Mutating a nanobody against a flavin reductase-like protein

The target is a flavin reductase-like domain-containing protein from Pseudomonadota.

Target sequence: MTDTIASAVVPDFRKAMRRMAATVTLISTIDASGRRHGMVATAVNSVTMDPPTLLICVNQVASLHAPLIERGRFCVNVLMPAHHELVGRFSGQKSGEDRFDAGDWRIDGASGLPYLHGAQCNLFCRIESATPVGTHSVIIAAVEAVHVHDDVKPLIYANGRLHAVGDAMS

Starting nanobody, numbered sequentially rather than by an antibody scheme: QLQLVESGGGLVQAGGSMRLSCAASGSISFLFMGWHRQAPGKQRELVAAIAFGQIYYDDSVKGRFTISRDNTKNTVYLQMNSLKVEDTAVYYCARGYGLKTVEAAYWGQGTQVTVSS

This is the structural model for those sequences.
Amino acid sequence: MTDTIASAVVPDFRKAMRRMAATVTLISTIDASGRRHGMVATAVNSVTMDPPTLLICVNQVASLHAPLIERGRFCVNVLMPAHHELVGRFSGQKSGEDRFDAGDWRIDGASGLPYLHGAQCNLFCRIESATPVGTHSVIIAAVEAVHVHDDVKPLIYANGRLHAVGDAMS
Amino acid sequence: QLQLVESGGGLVQAGGSMRLSCAASGSISFLFMGWHRQAPGKQRELVAAIAFGQIYYDDSVKGRFTISRDNTKNTVYLQMNSLKVEDTAVYYCARGYGLKTVEAAYWGQGTQVTVSS
Repeated sequence: MTDTIASAVVPDFRKAMRRMAATVTLISTIDASGRRHGMVATAVNSVTMDPPTLLICVNQVASLHAPLIERGRFCVNVLMPAHHELVGRFSGQKSGEDRFDAGDWRIDGASGLPYLHGAQCNLFCRIESATPVGTHSVIIAAVEAVHVHDDVKPLIYANGRLHAVGDAMS
Repeated sequence: QLQLVESGGGLVQAGGSMRLSCAASGSISFLFMGWHRQAPGKQRELVAAIAFGQIYYDDSVKGRFTISRDNTKNTVYLQMNSLKVEDTAVYYCARGYGLKTVEAAYWGQGTQVTVSS
């Protein structure tokens, strides 16, 4: 929580962020008791190729945060339009293991992580560091393995709504 | 690459106390840092870890050991109280990948702790 008085920039910032289209992902991990955890995320970005590194931003009060930090590993599951129903399930409509009742969730043999089979891609990550910023942790992670789908059809979030990618312009 | 150098080990009688230090060659503020130990003929085990205001202790040391760090000195500490013969081991400082994992990116050289009866 900021201890400053709210300013006029906050509403404009929200408007701006709604205009920035983002790929929709599910972040997944598993705790020591074998329970799976997941969260919808759009704050996912590549950082560098050398070595392959990405970042994610996770609200510190999200149920994913503690098991993520404890495990130190997670999967980024990039969604396709066919997966749109999973967004609601992981955004508060379901809790605990009930969230995983839909979708083709499997366990990766090498990492032990849950992943969504048939996703646009799966990026298997190991946390390098985490920095608290306000309400969130900015987590830097090395990418250890990647699965990709042959088709490129990512699910997009813009202005509070889910979209498929339209026709290419070039 | 982060270098880690342990110090503070030695011989102590059961029931005594000892403080281990791990000096890092760079910032540890946003990393998973931990102490592991390896007794003769045993596997290395995680003893305690610290990251982002959170702390983990193995059940065998809870209430007796305290992990802490001083970010201005890039140093991690392990305060060991009420020591038992079973605590005898080489203690390693490590930069880890999670709060409750034995995997680590970098290890120190280790410091011997011997608890005599």

All structures and binding effects described here are computed predictions, not measurements.

Problem: Suppose the running best, for now the starting nanobody, acquires Leu31 to Thr in CDR1. Which way would binding move?

Solution: Sharply downward, the prediction says. Leu31 only grazes the target's strand residues Glu128 and Ser129, yet with threonine the binder cannot be placed reliably. Such light contacts do not explain the loss, though leucine may help shape its own loop. Leu31 stays.

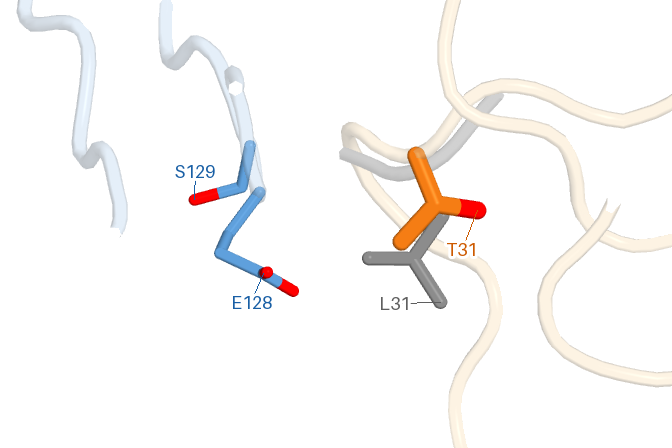
Leu31 to Thr beside target Glu128 and Ser129, with the old side chain gray, the new one orange and target residues blue. The close-ups each come from a single predicted structure, whose polar contacts are dashed; only those that persist from model to model count as bonds in the text.

Problem: Does Lys100 to Arg, in CDR3, weaken or strengthen binding to the target?

Solution: Neither; predicted binding is about steady. Both positive residues rest against the target's helix residue Glu70, form a salt bridge with it and hydrogen-bond to it backbone to backbone, which probably makes them interchangeable. The binder's Gln54 also gains contact with target Ala66 and Ile69, to no evident benefit. The running best keeps lysine.

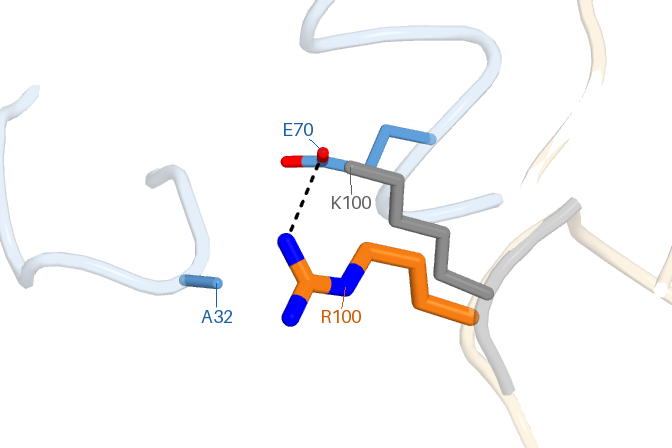
Lys100 to Arg, with target Ala32 and Glu70.

Problem: Is the Leu99 to Ile variant a weaker or stronger partner for the target?

Solution: Much weaker, it appears from the modelling. Leu99 in CDR3 shares a backbone hydrogen bond with target Ile69, while the variant finds no dependable binding position. Isoleucine branches closer to the backbone and may disturb the geometry that bond needs. Leucine remains.

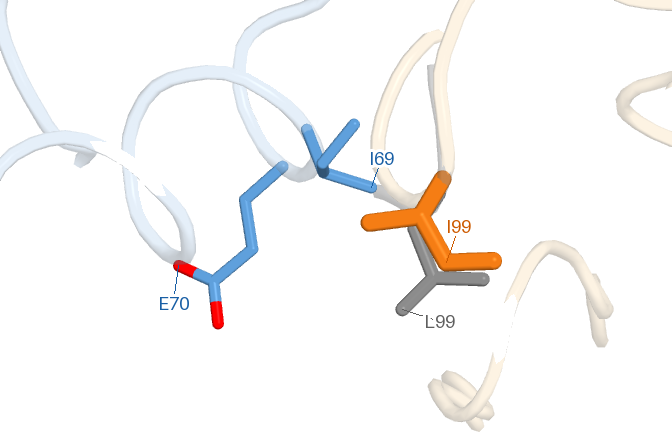
Leu99 to Ile, with target Ile69 and Glu70.

Problem: Does Leu31 to Trp, together with Gly98 to Asn, improve binding?

Solution: No, the pair makes predicted binding far worse. Leu31 brushes target Glu128 and Ser129, and Gly98 in CDR3 brushes target Ile69, Glu70 and Gly72. Both replacements add bulk, and no trustworthy complex emerges. Crowding or a distorted loop is plausible, but this round cannot say which mutation is responsible. Neither is kept.

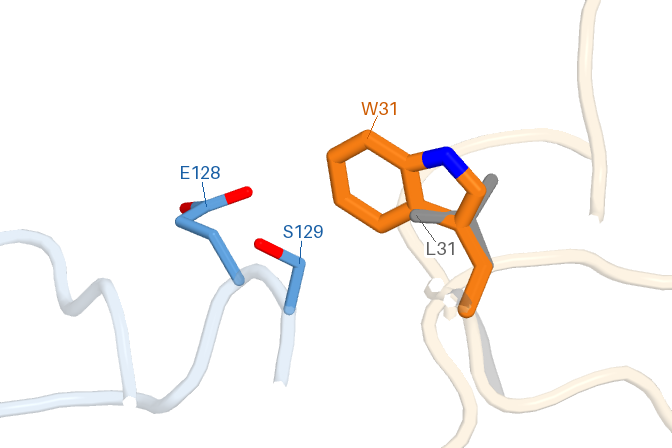
Leu31 to Trp, laid onto the earlier design's pose, with target Glu128 and Ser129.

Problem: Do Leu99 to Thr and Glu103 to Trp, both in CDR3, make the binder–target association less stable?

Solution: Yes, the modelled association becomes far less stable, and its arrangement is uncertain. Tryptophan cannot reproduce Glu103's salt bridge to target Arg73. Threonine, like isoleucine earlier, branches near a backbone that bonds to target Ile69. Either could do the damage, and both are dropped.

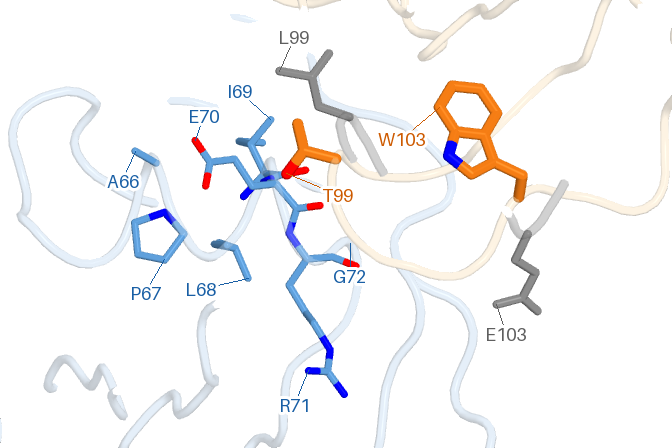
Leu99 to Thr and Glu103 to Trp, laid onto the earlier design's pose, with target Ala66 through Gly72.

Problem: Is Phe52 to Ile, in CDR2, something I'd regret ordering, binding-wise?

Solution: Probably; predicted binding gets worse. Phe52 makes only glancing contact with target Ala130, and the variant has no reliable placement, so the contacts say little. A flat aromatic ring may fit here better than a branched aliphatic chain. The running best is unchanged.

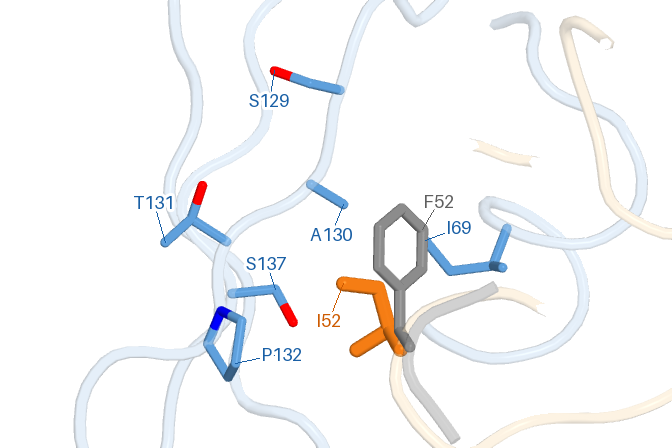
Phe52 to Ile, with target Ile69, Ser129 through Pro132, and Ser137.

Problem: If the running best acquires Phe30 to Ala in CDR1, which direction would binding move?

Solution: Upward, most likely, going by the prediction. Phe30 lies against target Thr131 and Pro132 and shares a backbone hydrogen bond with target Ala130. Alanine gives up the packing but keeps the bond. The backbone therefore seems to be the useful part, and the ring may hinder a good fit along this strand. Ala30 joins the running best.

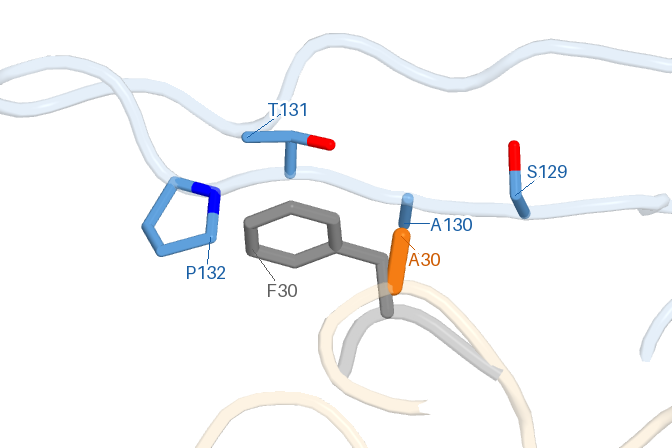
Phe30 to Ala, with target Ser129 through Pro132.

Problem: Does Phe52 to Gly, combined with Glu103 to Lys, weaken or strengthen binding?

Solution: It weakens computed binding greatly, leaving no credible bound structure. In the running best, Phe52 now nestles against target Ile69, Ser129 and Ala130, and glycine has no side chain to fill that space. Lysine at 103 turns the negative partner of target Arg73 into a like charge. Both look harmful, but their effects cannot be separated. Neither is carried forward.

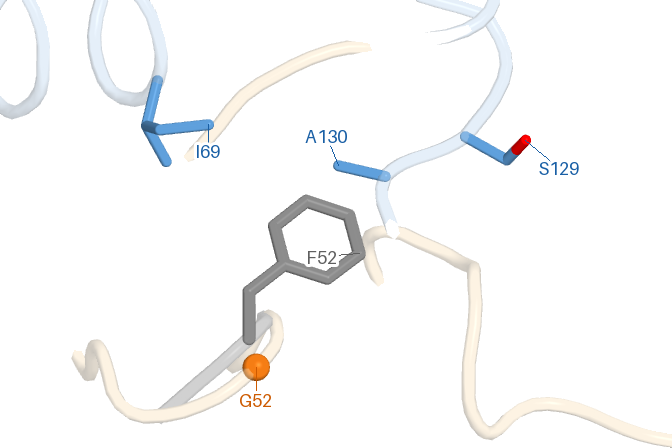
Phe52 to Gly, laid onto the earlier design's pose, with target Ile69, Ser129 and Ala130.

Problem: Is the Tyr97 to Arg variant a weaker or stronger partner?

Solution: Weaker, the prediction suggests. Tyr97 in CDR3 leans on the target's strand residue Arg126. Arginine keeps that contact and adds a salt bridge to target Glu128, but brings its positive charge close to Arg126. Elsewhere, binder Gln54 gains contact with target Ala66 and Ile69, and binder Leu99 gains a backbone hydrogen bond with target Glu70. Repulsion, loss of the ring, or both may outweigh these gains. Tyrosine stays.

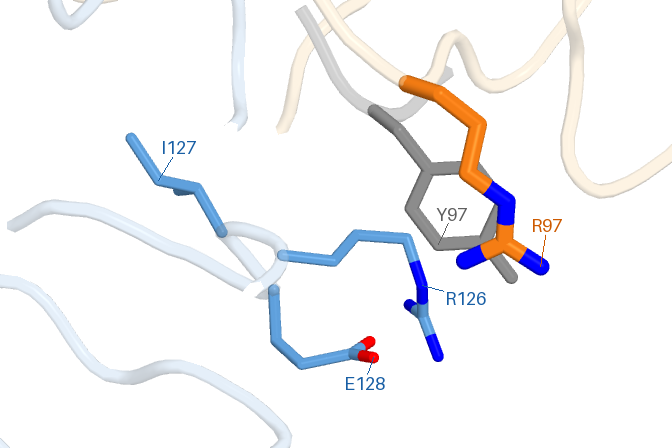
Tyr97 to Arg, with target Arg126, Ile127 and Glu128.

Problem: Does Tyr97 to Ile improve binding to the target?

Solution: No, it makes modelled binding worse. Isoleucine still touches target Arg126, and binder Leu99 again gains the backbone bond to target Glu70. With no charge repulsion in this round, the missing ring becomes the likelier common cause, since an aromatic face pairs well with arginine's flat, positive end. The mutation is set aside.

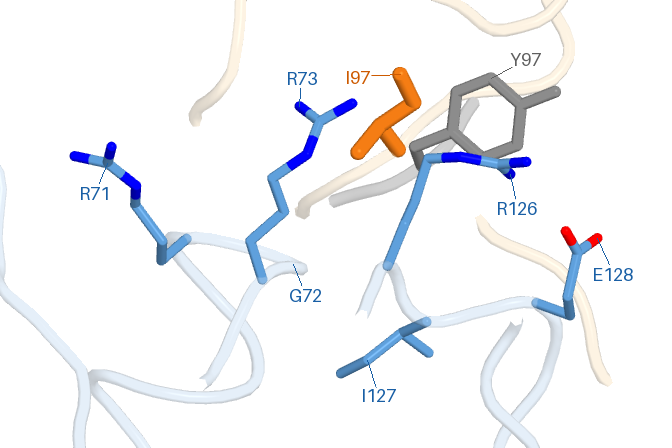
Tyr97 to Ile, with target Arg71 through Arg73 and Arg126 through Glu128.

Problem: Does Tyr97 to Pro make the association less stable?

Solution: Yes, it is expected to be far less stable, and the binder can no longer be positioned with confidence. Proline removes the aromatic ring that meets target Arg126 and also constrains the backbone. A reshaped CDR3 could explain why it costs more than arginine or isoleucine. Tyr97 is retained.

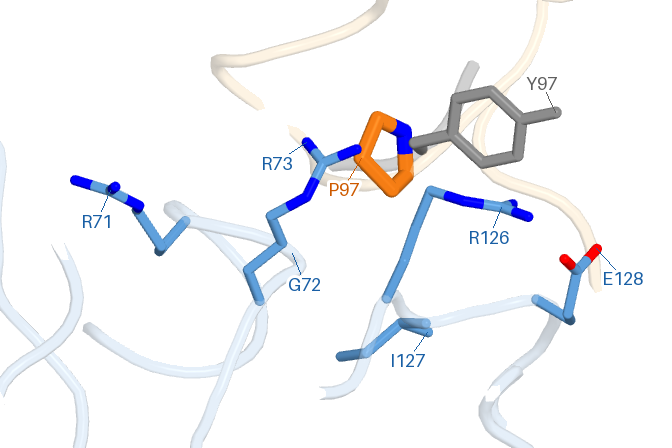
Tyr97 to Pro, with target Arg71 through Arg73 and Arg126 through Glu128.

Problem: Would I regret ordering Lys100 to Asn, as far as binding goes?

Solution: Probably; predicted binding gets much worse, with no convincing complex. Asparagine is short and neutral, so it cannot replace lysine's salt bridge to target Glu70. Because arginine is tolerated here, the position seems to need a long, positive side chain. Lys100 stays.

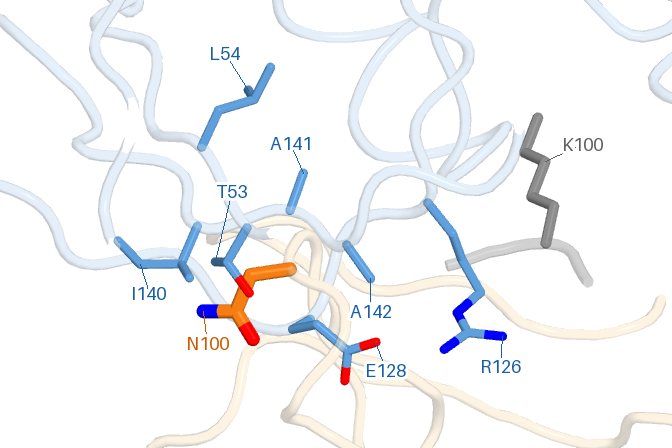
Lys100 to Asn, laid onto the earlier design's pose, with target residues including Thr53, Arg126, Glu128 and Ile140.

Problem: Imagine the running best acquires Gln54 to Trp in CDR2. Which way would binding move?

Solution: Upward, according to the modelling. Gln54 only skims target His65, Ala66 and Ile69. Tryptophan settles against His65 and Ile69 on the target's helix and Ala130 on its strand, so the broad ring probably helps by covering a largely nonpolar patch between them. Its neighbours adjust too: binder Phe32 gains contact with target Ala130, and binder Phe52 trades target Ile69 for Pro132. Trp54 joins Ala30 in the running best.

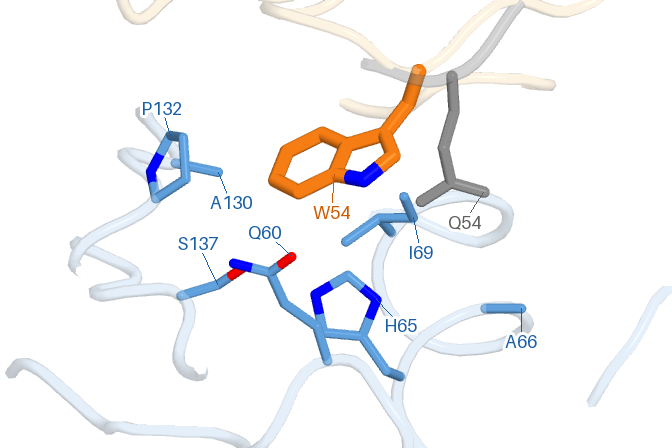
Gln54 to Trp, with target residues including His65, Ala66, Ile69 and Ala130.

Problem: Do Phe52 to Trp in CDR2 and Arg95 to Lys in CDR3 together weaken or strengthen binding?

Solution: They strengthen predicted binding. Trp52 keeps phenylalanine's contact with target Pro132, extends to Thr131 and hydrogen-bonds to the backbone of Ala130; unlike phenylalanine, tryptophan has a ring NH to donate. Lys95 preserves arginine's salt bridge to target Glu128 and its hydrogen bond to that residue's backbone. Binder Leu99 loses its packing against target Ile69. The new contacts are at position 52, but no round isolates either mutation, so the credit belongs to the pair. Both are carried forward.

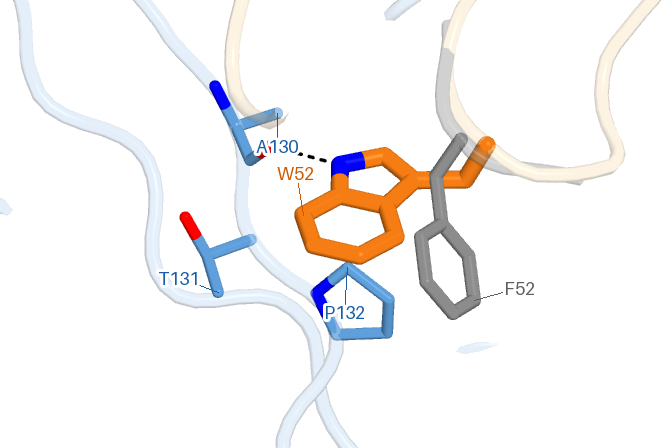
Phe52 to Trp, with target Ala130, Thr131 and Pro132.

Problem: Is the Gly98 to Leu variant a weaker or stronger partner for the target?

Solution: Far weaker, by prediction. Gly98 sits lightly against target Ile69, Glu70 and Gly72, and with leucine no reliable binding position is found. There may be no room for a side chain, or CDR3 may need glycine's flexibility. Either reading also fits the earlier pair containing Asn98. Glycine remains.

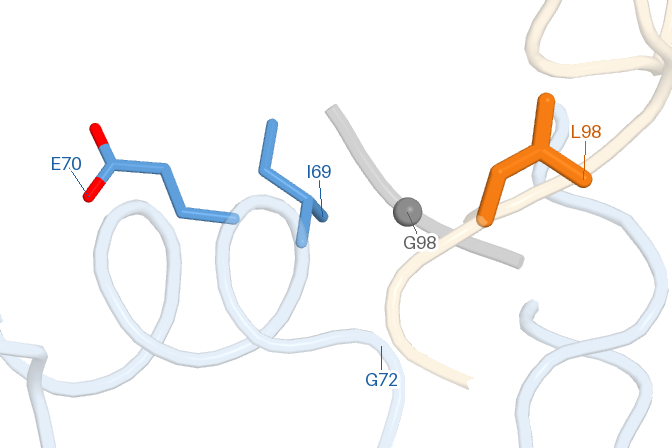
Gly98 to Leu, laid onto the earlier design's pose, with target Ile69, Glu70 and Gly72.

The best design of the series carries Phe30 to Ala, Phe52 to Trp, Gln54 to Trp and Arg95 to Lys. It is predicted to bind far better than the start, through a confidently modelled interface.

Final sequence: QLQLVESGGGLVQAGGSMRLSCAASGSISALFMGWHRQAPGKQRELVAAIAWGWIYYDDSVKGRFTISRDNTKNTVYLQMNSLKVEDTAVYYCAKGYGLKTVEAAYWGQGTQVTVSS

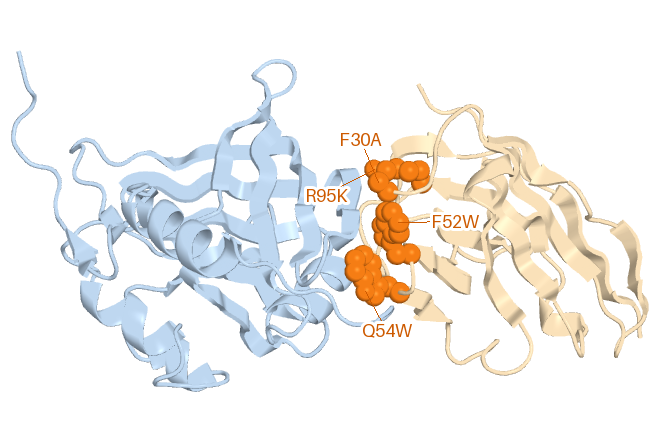
The whole final complex, with the target pale blue, the binder pale orange and side chains that differ from the start as orange spheres.

Against this target, the predictions favor aromatic side chains over the patch formed by its helix residues His65 and Ile69 and its strand from Ile127 to Pro132. The binder's Trp54 and Phe32 each span helix and strand, although Phe32 is never varied, and Trp52 lies along the strand. At binder position 30, they prefer a small alanine that keeps the backbone bond to target Ala130.

In CDR3, they favor complementary charges: a positive residue at 95 for target Glu128, lysine or arginine at 100 for target Glu70, and probably glutamate at 103 for target Arg73, though that position changes only in paired mutations. They also favor tyrosine at 97 against target Arg126, glycine at 98, and leucine at 99, whose backbone bonds to target Ile69.

The predictions argue against replacing the binder's Leu31, removing the aromatic rings at 52 or 97, adding bulk at 98, branching near the backbone at 99, or putting a short neutral residue at 100. Light contact alone does not mark a position as free to change: predicted binding rises with tryptophan at 54 but falls steeply with threonine at 31 or leucine at 98.